The surface this antibody Fv covers on SdhE, a bacterial FAD assembly factor, is mostly helical, with a few loop residues alongside. Leucines and tyrosines share the patch with charged side chains of both signs.

The target sequence: MNRMNMPETAPEDNISIKRKQLLFRSWHRGTREIDLLLGKFADSHVPGFGAEELALYDRFLNNSDPDIYNWLTGQEPVPPAEDTAVVQLLLAFYRQK

The starting Fv: VH: EVQLVESGGGLVQPGGSLRLSCAASGFDIYGIFIHWVRQAPGKGLEWVASIFAIADDIYYADSVKGRFTISADTSKNTAYLQMNSLRAEDTAVYYCARLPDTYPEDSPFGVSYWGQGTLVTVSS VL: DIQMTQSPSSLSASVGDRVTITCRASQSIGSSLAWYQQKPGKAPKLLIYSASNLQSGVPSRFSGSRSGTDFTLTISSLQPEDFATYYCQQDGITPDKVTFGQGTKVEIK

Backbone model:
Amino acid sequence: MNRMNMPETAPEDNISIKRKQLLFRSWHRGTREIDLLLGKFADSHVPGFGAEELALYDRFLNNSDPDIYNWLTGQEPVPPAEDTAVVQLLLAFYRQK
Amino acid sequence: EVQLVESGGGLVQPGGSLRLSCAASGFDIYGIFIHWVRQAPGKGLEWVASIFAIADDIYYADSVKGRFTISADTSKNTAYLQMNSLRAEDTAVYYCARLPDTYPEDSPFGVSYWGQGTLVTVSS
Amino acid sequence: DIQMTQSPSSLSASVGDRVTITCRASQSIGSSLAWYQQKPGKAPKLLIYSASNLQSGVPSRFSGSRSGTDFTLTISSLQPEDFATYYCQQDGITPDKVTFGQGTKVEIK
């Protein structure tokens, strides 16, 4: 059966699909440390994200793992271009010891 | 220079307790896994416990679960292994180690460092 | 749990021999395997990570390879300083277990 017969997806279905995709991408970076850092945040926050937050998080996940690691562990400051509301939530998630 | 230095080993009676320390220098322990690995005399390597302090992730081997507690004090850049209810089979050299990760080629986690080890002898 | 079965438990070889040590994982671990060398009284030294990547400073006579769940450490021409015990380690597909093989003692004739 070809995709031509699939029912039209509602906007809420697209958001649900995007959440699942970003949860999967967060846990499957390929190193244990990065998987844990992104995966635990995603489990806690992505289910509650709306379309805008999903788009911001999606864009953030395109950064390299070394950059993400250095930002989250405080080894380097987050560049202004990456300093979104979602990234601020992510930094706050790991700021305490 | 990257170093891991274990301390706190010694002779203890069965049922006793010891606390091992793993002081790190040249890198921060907060953002990496630190492992305790032990080696009984004449035997192979046995993983004991792991901590990833930034995410508060802690894991134990079944043989020590409930008796040992791993922790970290990031202000001192030091990991600890609190060993309670010690048994003769816990007799070993205890290493703290940074082990390589699963992937990738230029991962900051592909490096391995081991301390010199500290001997724990559990004997009556 | 993932079991790592290492063989042989010991071997004797002459300088110049090709030496092969095998680890078998009880289930798929991808390339998540490291090889270590340990000399008496010393901490283990990393040789190979991610199944086939040679650690910096390790001589090129050491190599690692994978076929499915079988992993091999090869020393192409054994040297006197290679007298040691070798361990494989499953290097963390899951964060809740680290597993070592039982070790292979290499003795020089």

Binder residues are marked HC (heavy chain) or LC (light chain) and numbered sequentially along each chain; unmarked residues belong to the target. Every structure and change in binding here is computed, not measured. Each design is built on the best one so far, the reference, and compared with it.

HC I54, in CDR-H2, nestles against target L37, T73 and Y94. Does HC I54H bind more tightly or more loosely than the reference?

Prediction: Far more loosely. No reliable bound arrangement emerges. A polar ring probably suits this greasy patch poorly.

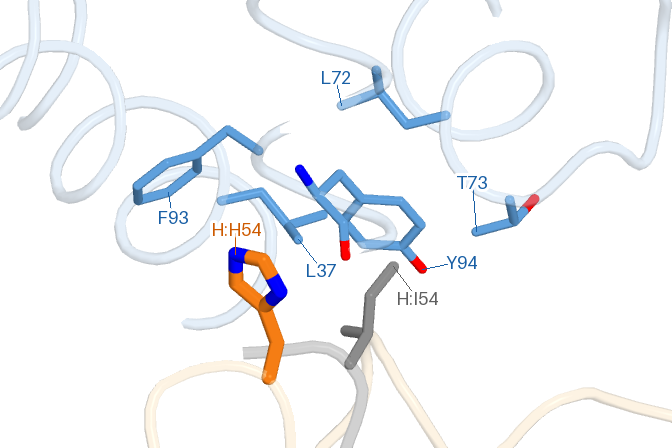
HC I54H beside target L37, T73 and Y94, with the old side chain gray, the new one orange and target residues blue. The close-ups each come from a single predicted structure, whose polar contacts are dashed; some don't hold up in repeat predictions, and the text doesn't count them.

HC P104, in CDR-H3, only grazes target T31. Which way does affinity move with HC P104E?

Prediction: It stays about where it is. The glutamate lands near the similarly charged D65, an unpromising partner, and the proline is kept.

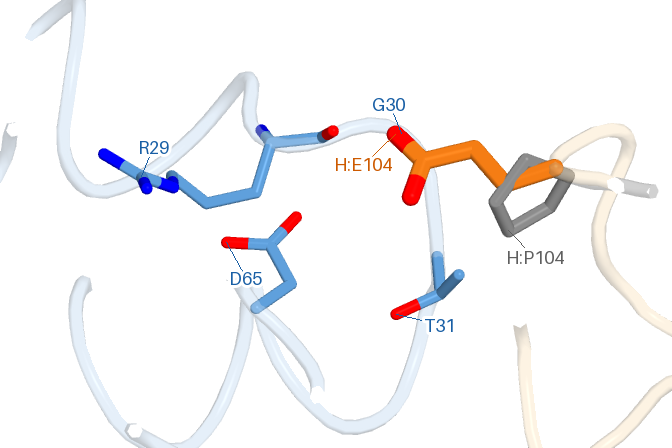
HC P104E with target T31 and D65.

HC G31, in CDR-H1, hydrogen-bonds to target Y69 through its backbone. Is binding gained or reduced with HC G31H?

Prediction: Reduced. The binder cannot be placed with confidence, so there are no contacts to explain why.

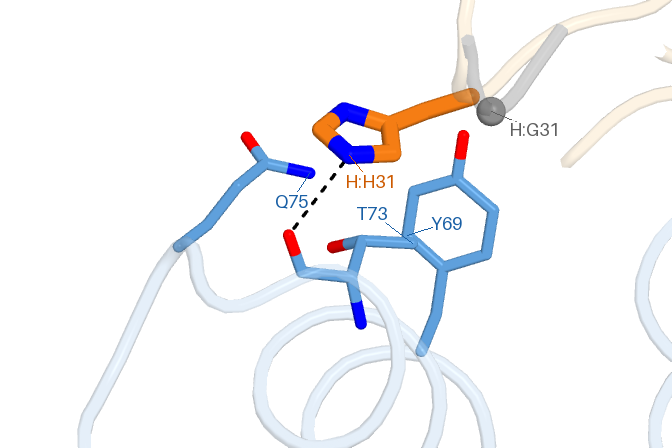
HC G31H with target Y69, T73 and Q75.

HC D101, in CDR-H3, rests on target T31, close to the negative charge of E33. What does HC D101F mean for target engagement?

Prediction: Probably no change. The ring lies against E33 and Y69, and HC Y103 picks up D65. Covering a charged group with a nonpolar ring may offset the relief from repulsion. The aspartate stays.

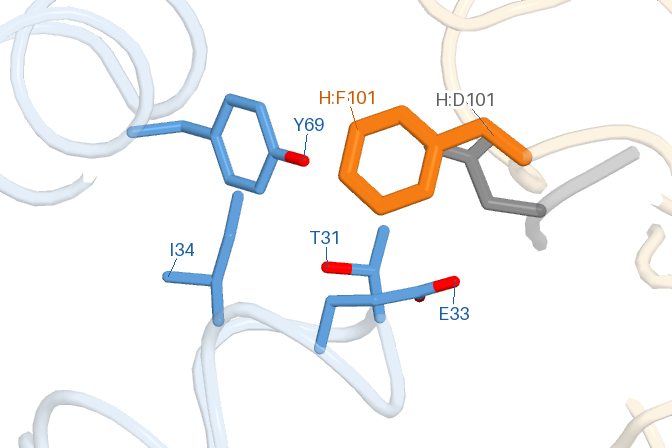
HC D101F with target T31, E33 and Y69, the old binder overlaid on the new pose.

Back at HC G31 and its backbone bond to target Y69, does HC G31D tighten or loosen binding?

Prediction: It loosens it greatly, and no credible complex forms. The carboxylate may be giving up water without finding a positive partner.

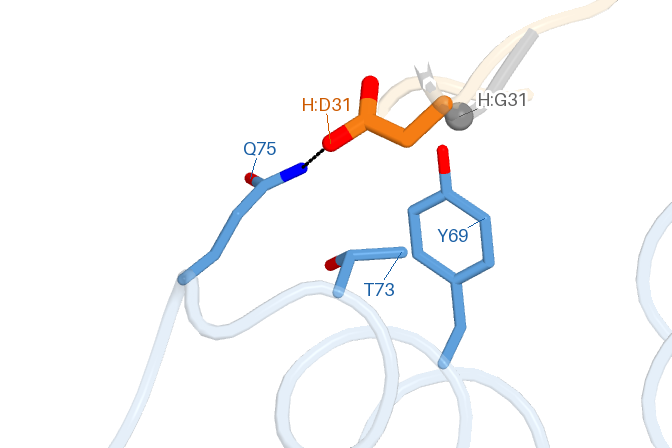
HC G31D with target Y69, T73 and Q75.

HC D57, in CDR-H2, touches target L36 and forms a salt bridge with K40. In which direction does HC D57S move affinity?

Prediction: Upward, and this design becomes the reference. Serine keeps the L36 contact and hydrogen-bonds to K40. Salt bridges often barely repay the cost of shedding water, so a small neutral partner may hold the lysine more cheaply.

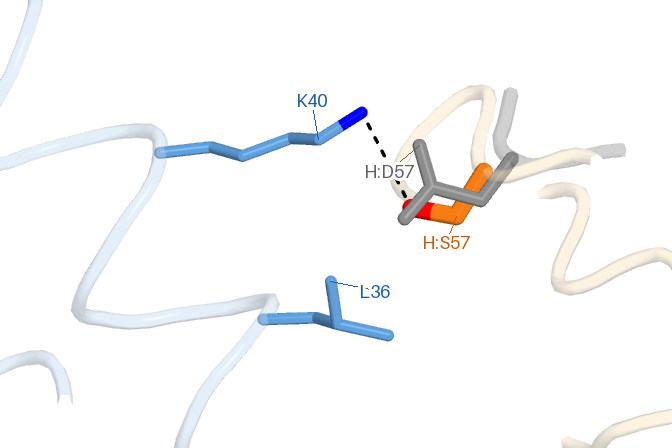
HC D57S with target L36 and K40.

HC I54 spans target L37, T73 and Y94. Does HC I54V gain or lose binding?

Prediction: It loses binding. Valine still meets L37 and Y94 but no longer reaches T73. Taken with the histidine result, this suggests the site needs both hydrophobicity and reach.

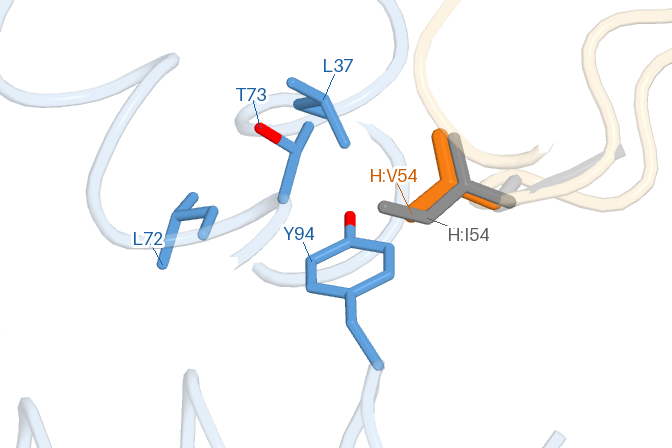
HC I54V with target L37, T73 and Y94.

HC G31 still offers only its backbone to target Y69. How does engagement respond to HC G31Q?

Prediction: Probably much weaker engagement. Glutamine keeps the Y69 bond, leans on T73 and hydrogen-bonds to its backbone, while HC Y30 loses its bond to the Y94 backbone. This exchange does not readily explain so large a drop.

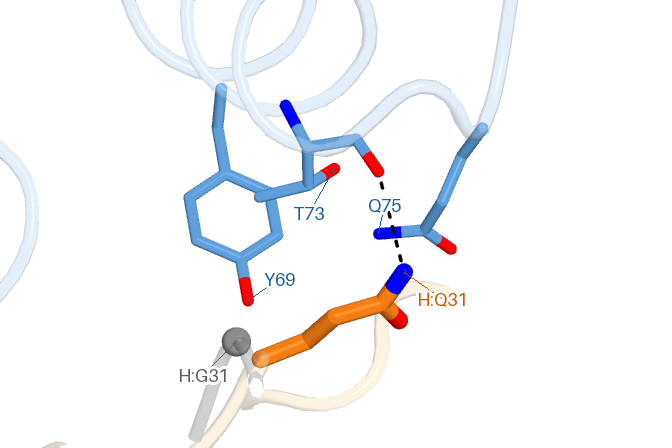
HC G31Q with target Y69, T73 and Q75.

HC Y30 hydrogen-bonds to the backbone of target Y94. The HC A55 backbone and HC S57 both bond to K40, and the serine also touches L36. Is binding tighter or looser with HC Y30N+A55R+S57E?

Prediction: Far looser, with no trustworthy placement on the target. Arginine near K40 could be repelled, but no single mutation can be blamed.

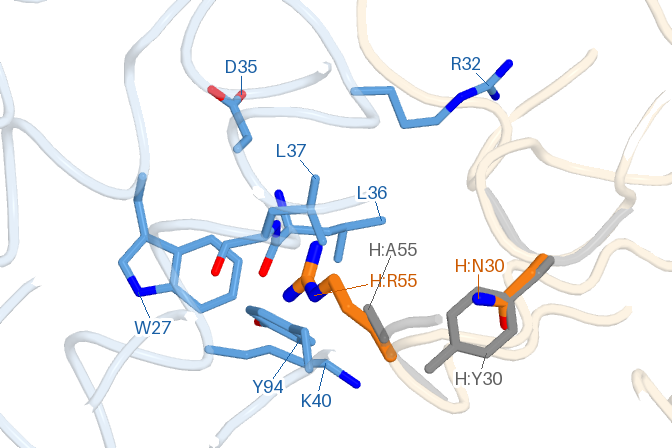
HC Y30N+A55R with target L36, K40 and Y94, the variant overlaid on the earlier pose.

HC F33 lies across target R32, E33 and L36, HC D101 sits near E33, and LC D91 brushes R32. Where does affinity go with HC F33Y + HC D101H + LC D91T?

Prediction: Steeply downward. No dependable bound structure results, and the effects of the mutations cannot be separated.

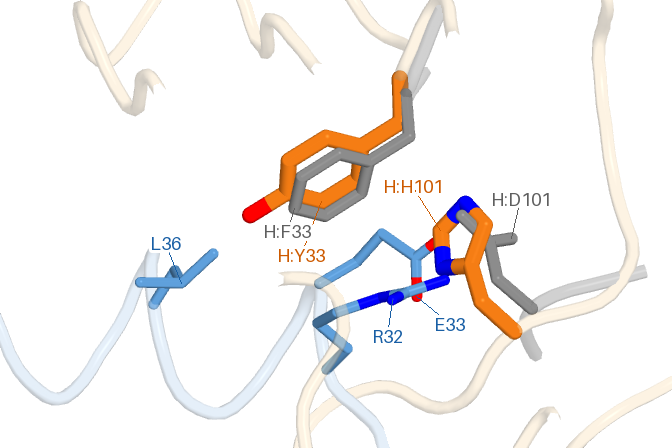
HC F33Y+D101H with target R32, E33 and L36, the variant overlaid on the earlier pose.

HC D101 still faces the like charge of target E33. Is binding gained or reduced with HC D101S?

Prediction: Gained, so the mutation joins HC D57S in the reference. Serine hydrogen-bonds to E33, and HC F109 now settles against that glutamate too. Phenylalanine also removes the charge at HC 101 but brings no benefit, so a small polar partner seems to be what counts.

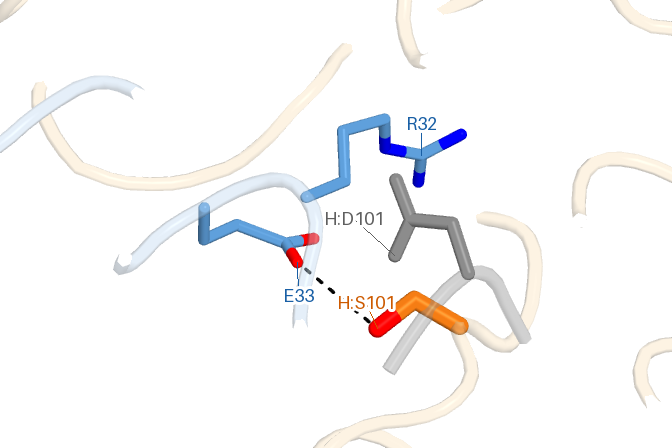
HC D101S with target R32 and E33.

LC S32, in CDR-L1, makes no lasting contact with the target. What is the consequence of LC S32Y for engagement?

Prediction: Probably none. Tyrosine hydrogen-bonds to the backbone of target G30, perhaps merely replacing a bond to water. It is not carried forward.

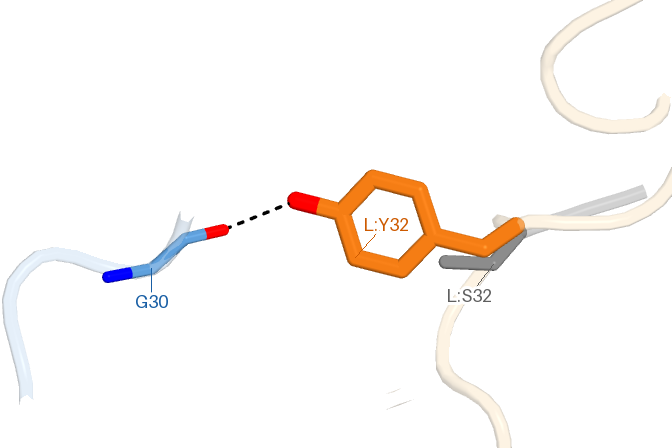
LC S32Y with target G30.

HC F33, in CDR-H1, covers target R32, E33 and L36. Does HC F33L hold the target more tightly or more loosely?

Prediction: More loosely. Leucine keeps those neighbours and adds a backbone hydrogen bond to E33. However, HC A55 loses its bond to K40, LC P95 leaves R32, and HC Y103 shifts from T31 to G30. The aromatic ring may help seat the surrounding loops.

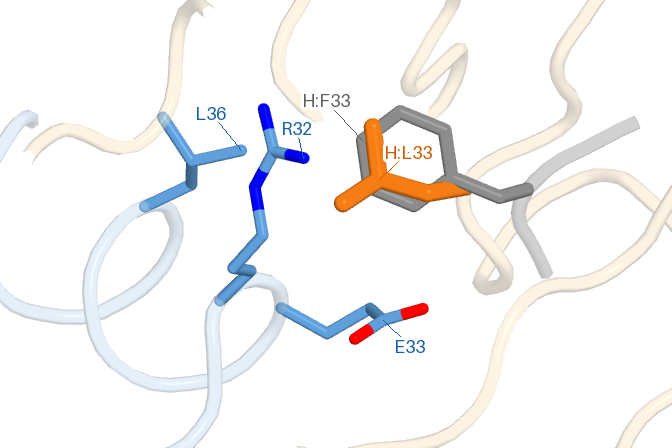
HC F33L with target R32, E33 and L36.

The backbones of HC G31 and HC A55 bond to target Y69 and K40 respectively, and HC S101 bonds to E33. Which way does HC G31L+A55N+S101T take affinity?

Prediction: Far downward. With no convincing complex to inspect, the cause remains open.

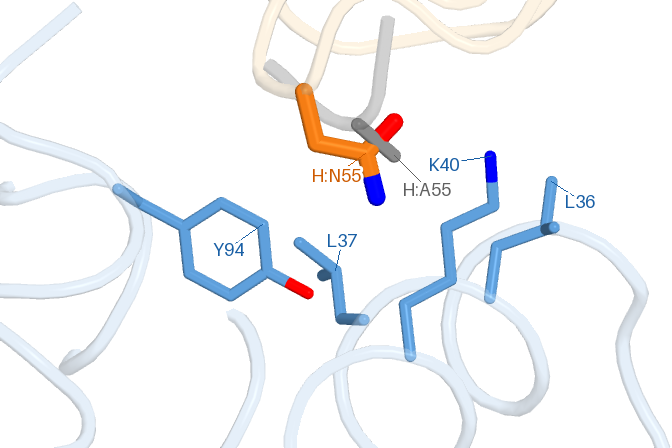
HC A55N with target L36, L37, K40 and Y94.

HC G31 has its backbone bond to target Y69, HC I32 skims the same tyrosine, and LC I93, in CDR-L3, has no stable contact. Is binding gained or reduced with HC G31I + HC I32F + LC I93Y?

Prediction: Gained, and all three mutations enter the reference. HC I31 keeps the backbone bond and fits against Y69, T73 and Q75. HC F32 still only skims Y69, and LC Y93 finds no steady partner. HC T102 gains a backbone bond to T31, while HC Y30 loses its bond to Y94, so that loss alone is unlikely to explain the HC G31Q result.

The new isoleucine packing is a plausible source of the gain, but no design isolates it. Leucine at HC 31, in different company, belongs to a design predicted to be far weaker.

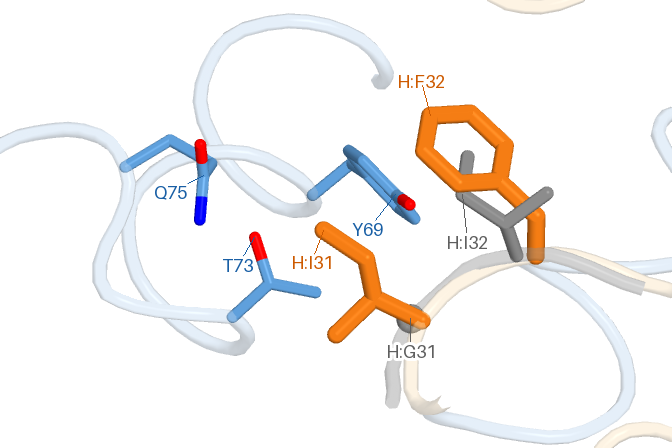
HC G31I+I32F with target Y69, T73 and Q75.

In this new reference, LC S32 again lacks a steady target contact. What does LC S32Y do to engagement now?

Prediction: Probably nothing. Tyrosine rests on target G30 and bonds to its backbone, but HC T102 loses its bond to T31, possibly an even trade. The serine stays.

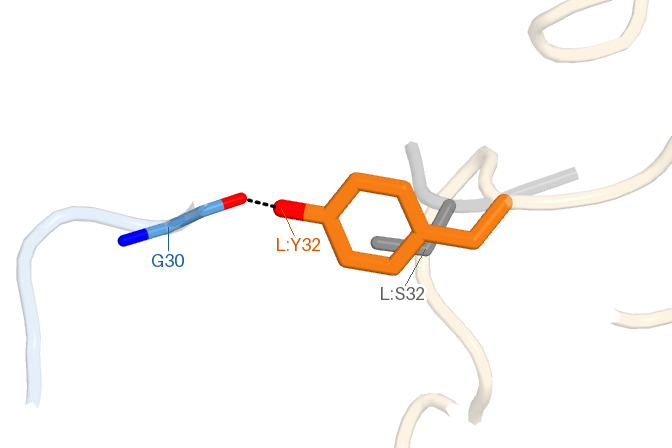
LC S32Y with target G30.

The best design overall carries HC G31I+I32F+D57S+D101S and LC I93Y. It is predicted to bind far better than the start, with a confidently modelled interface.

Its sequence: VH: EVQLVESGGGLVQPGGSLRLSCAASGFDIYIFFIHWVRQAPGKGLEWVASIFAIADSIYYADSVKGRFTISADTSKNTAYLQMNSLRAEDTAVYYCARLPSTYPEDSPFGVSYWGQGTLVTVSS VL: DIQMTQSPSSLSASVGDRVTITCRASQSIGSSLAWYQQKPGKAPKLLIYSASNLQSGVPSRFSGSRSGTDFTLTISSLQPEDFATYYCQQDGYTPDKVTFGQGTKVEIK

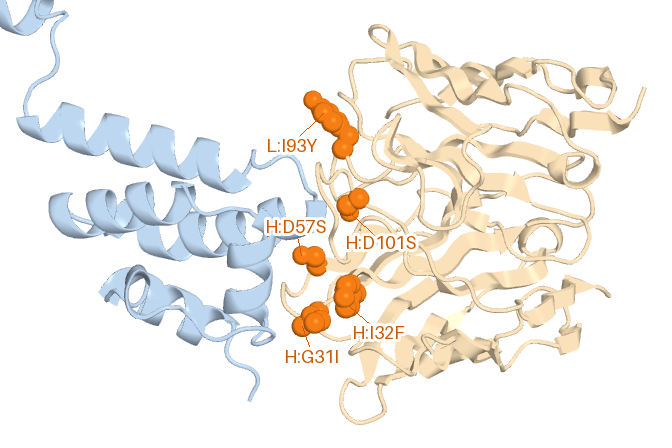
The final complex, with the target pale blue, the binder pale orange and side chains that differ from the start as orange spheres.

The predictions favor an interface led by the heavy chain. HC F33, HC F52 and HC I54 cover target R32, E33, L36, L37, T73 and Y94, with an aromatic ring preferred at HC 33 and a full-sized hydrophobe at HC 54. HC Y103, HC F109 and LC P95 add further packing. Opposite E33 and K40, the preference is for small, neutral hydrogen-bonding side chains: serine at HC 101 and HC 57, with the HC A55 backbone also holding K40. Isoleucine at HC 31 suits the surface around Y69 and T73, at least alongside HC F32 and LC Y93.

The same predictions argue against shortening HC I54 or making it polar, removing the ring of HC F33, leaving an acid beside E33, or placing histidine, aspartate or glutamine at HC 31. Reaching for target G30 from LC 32 adds contact but no expected gain in binding.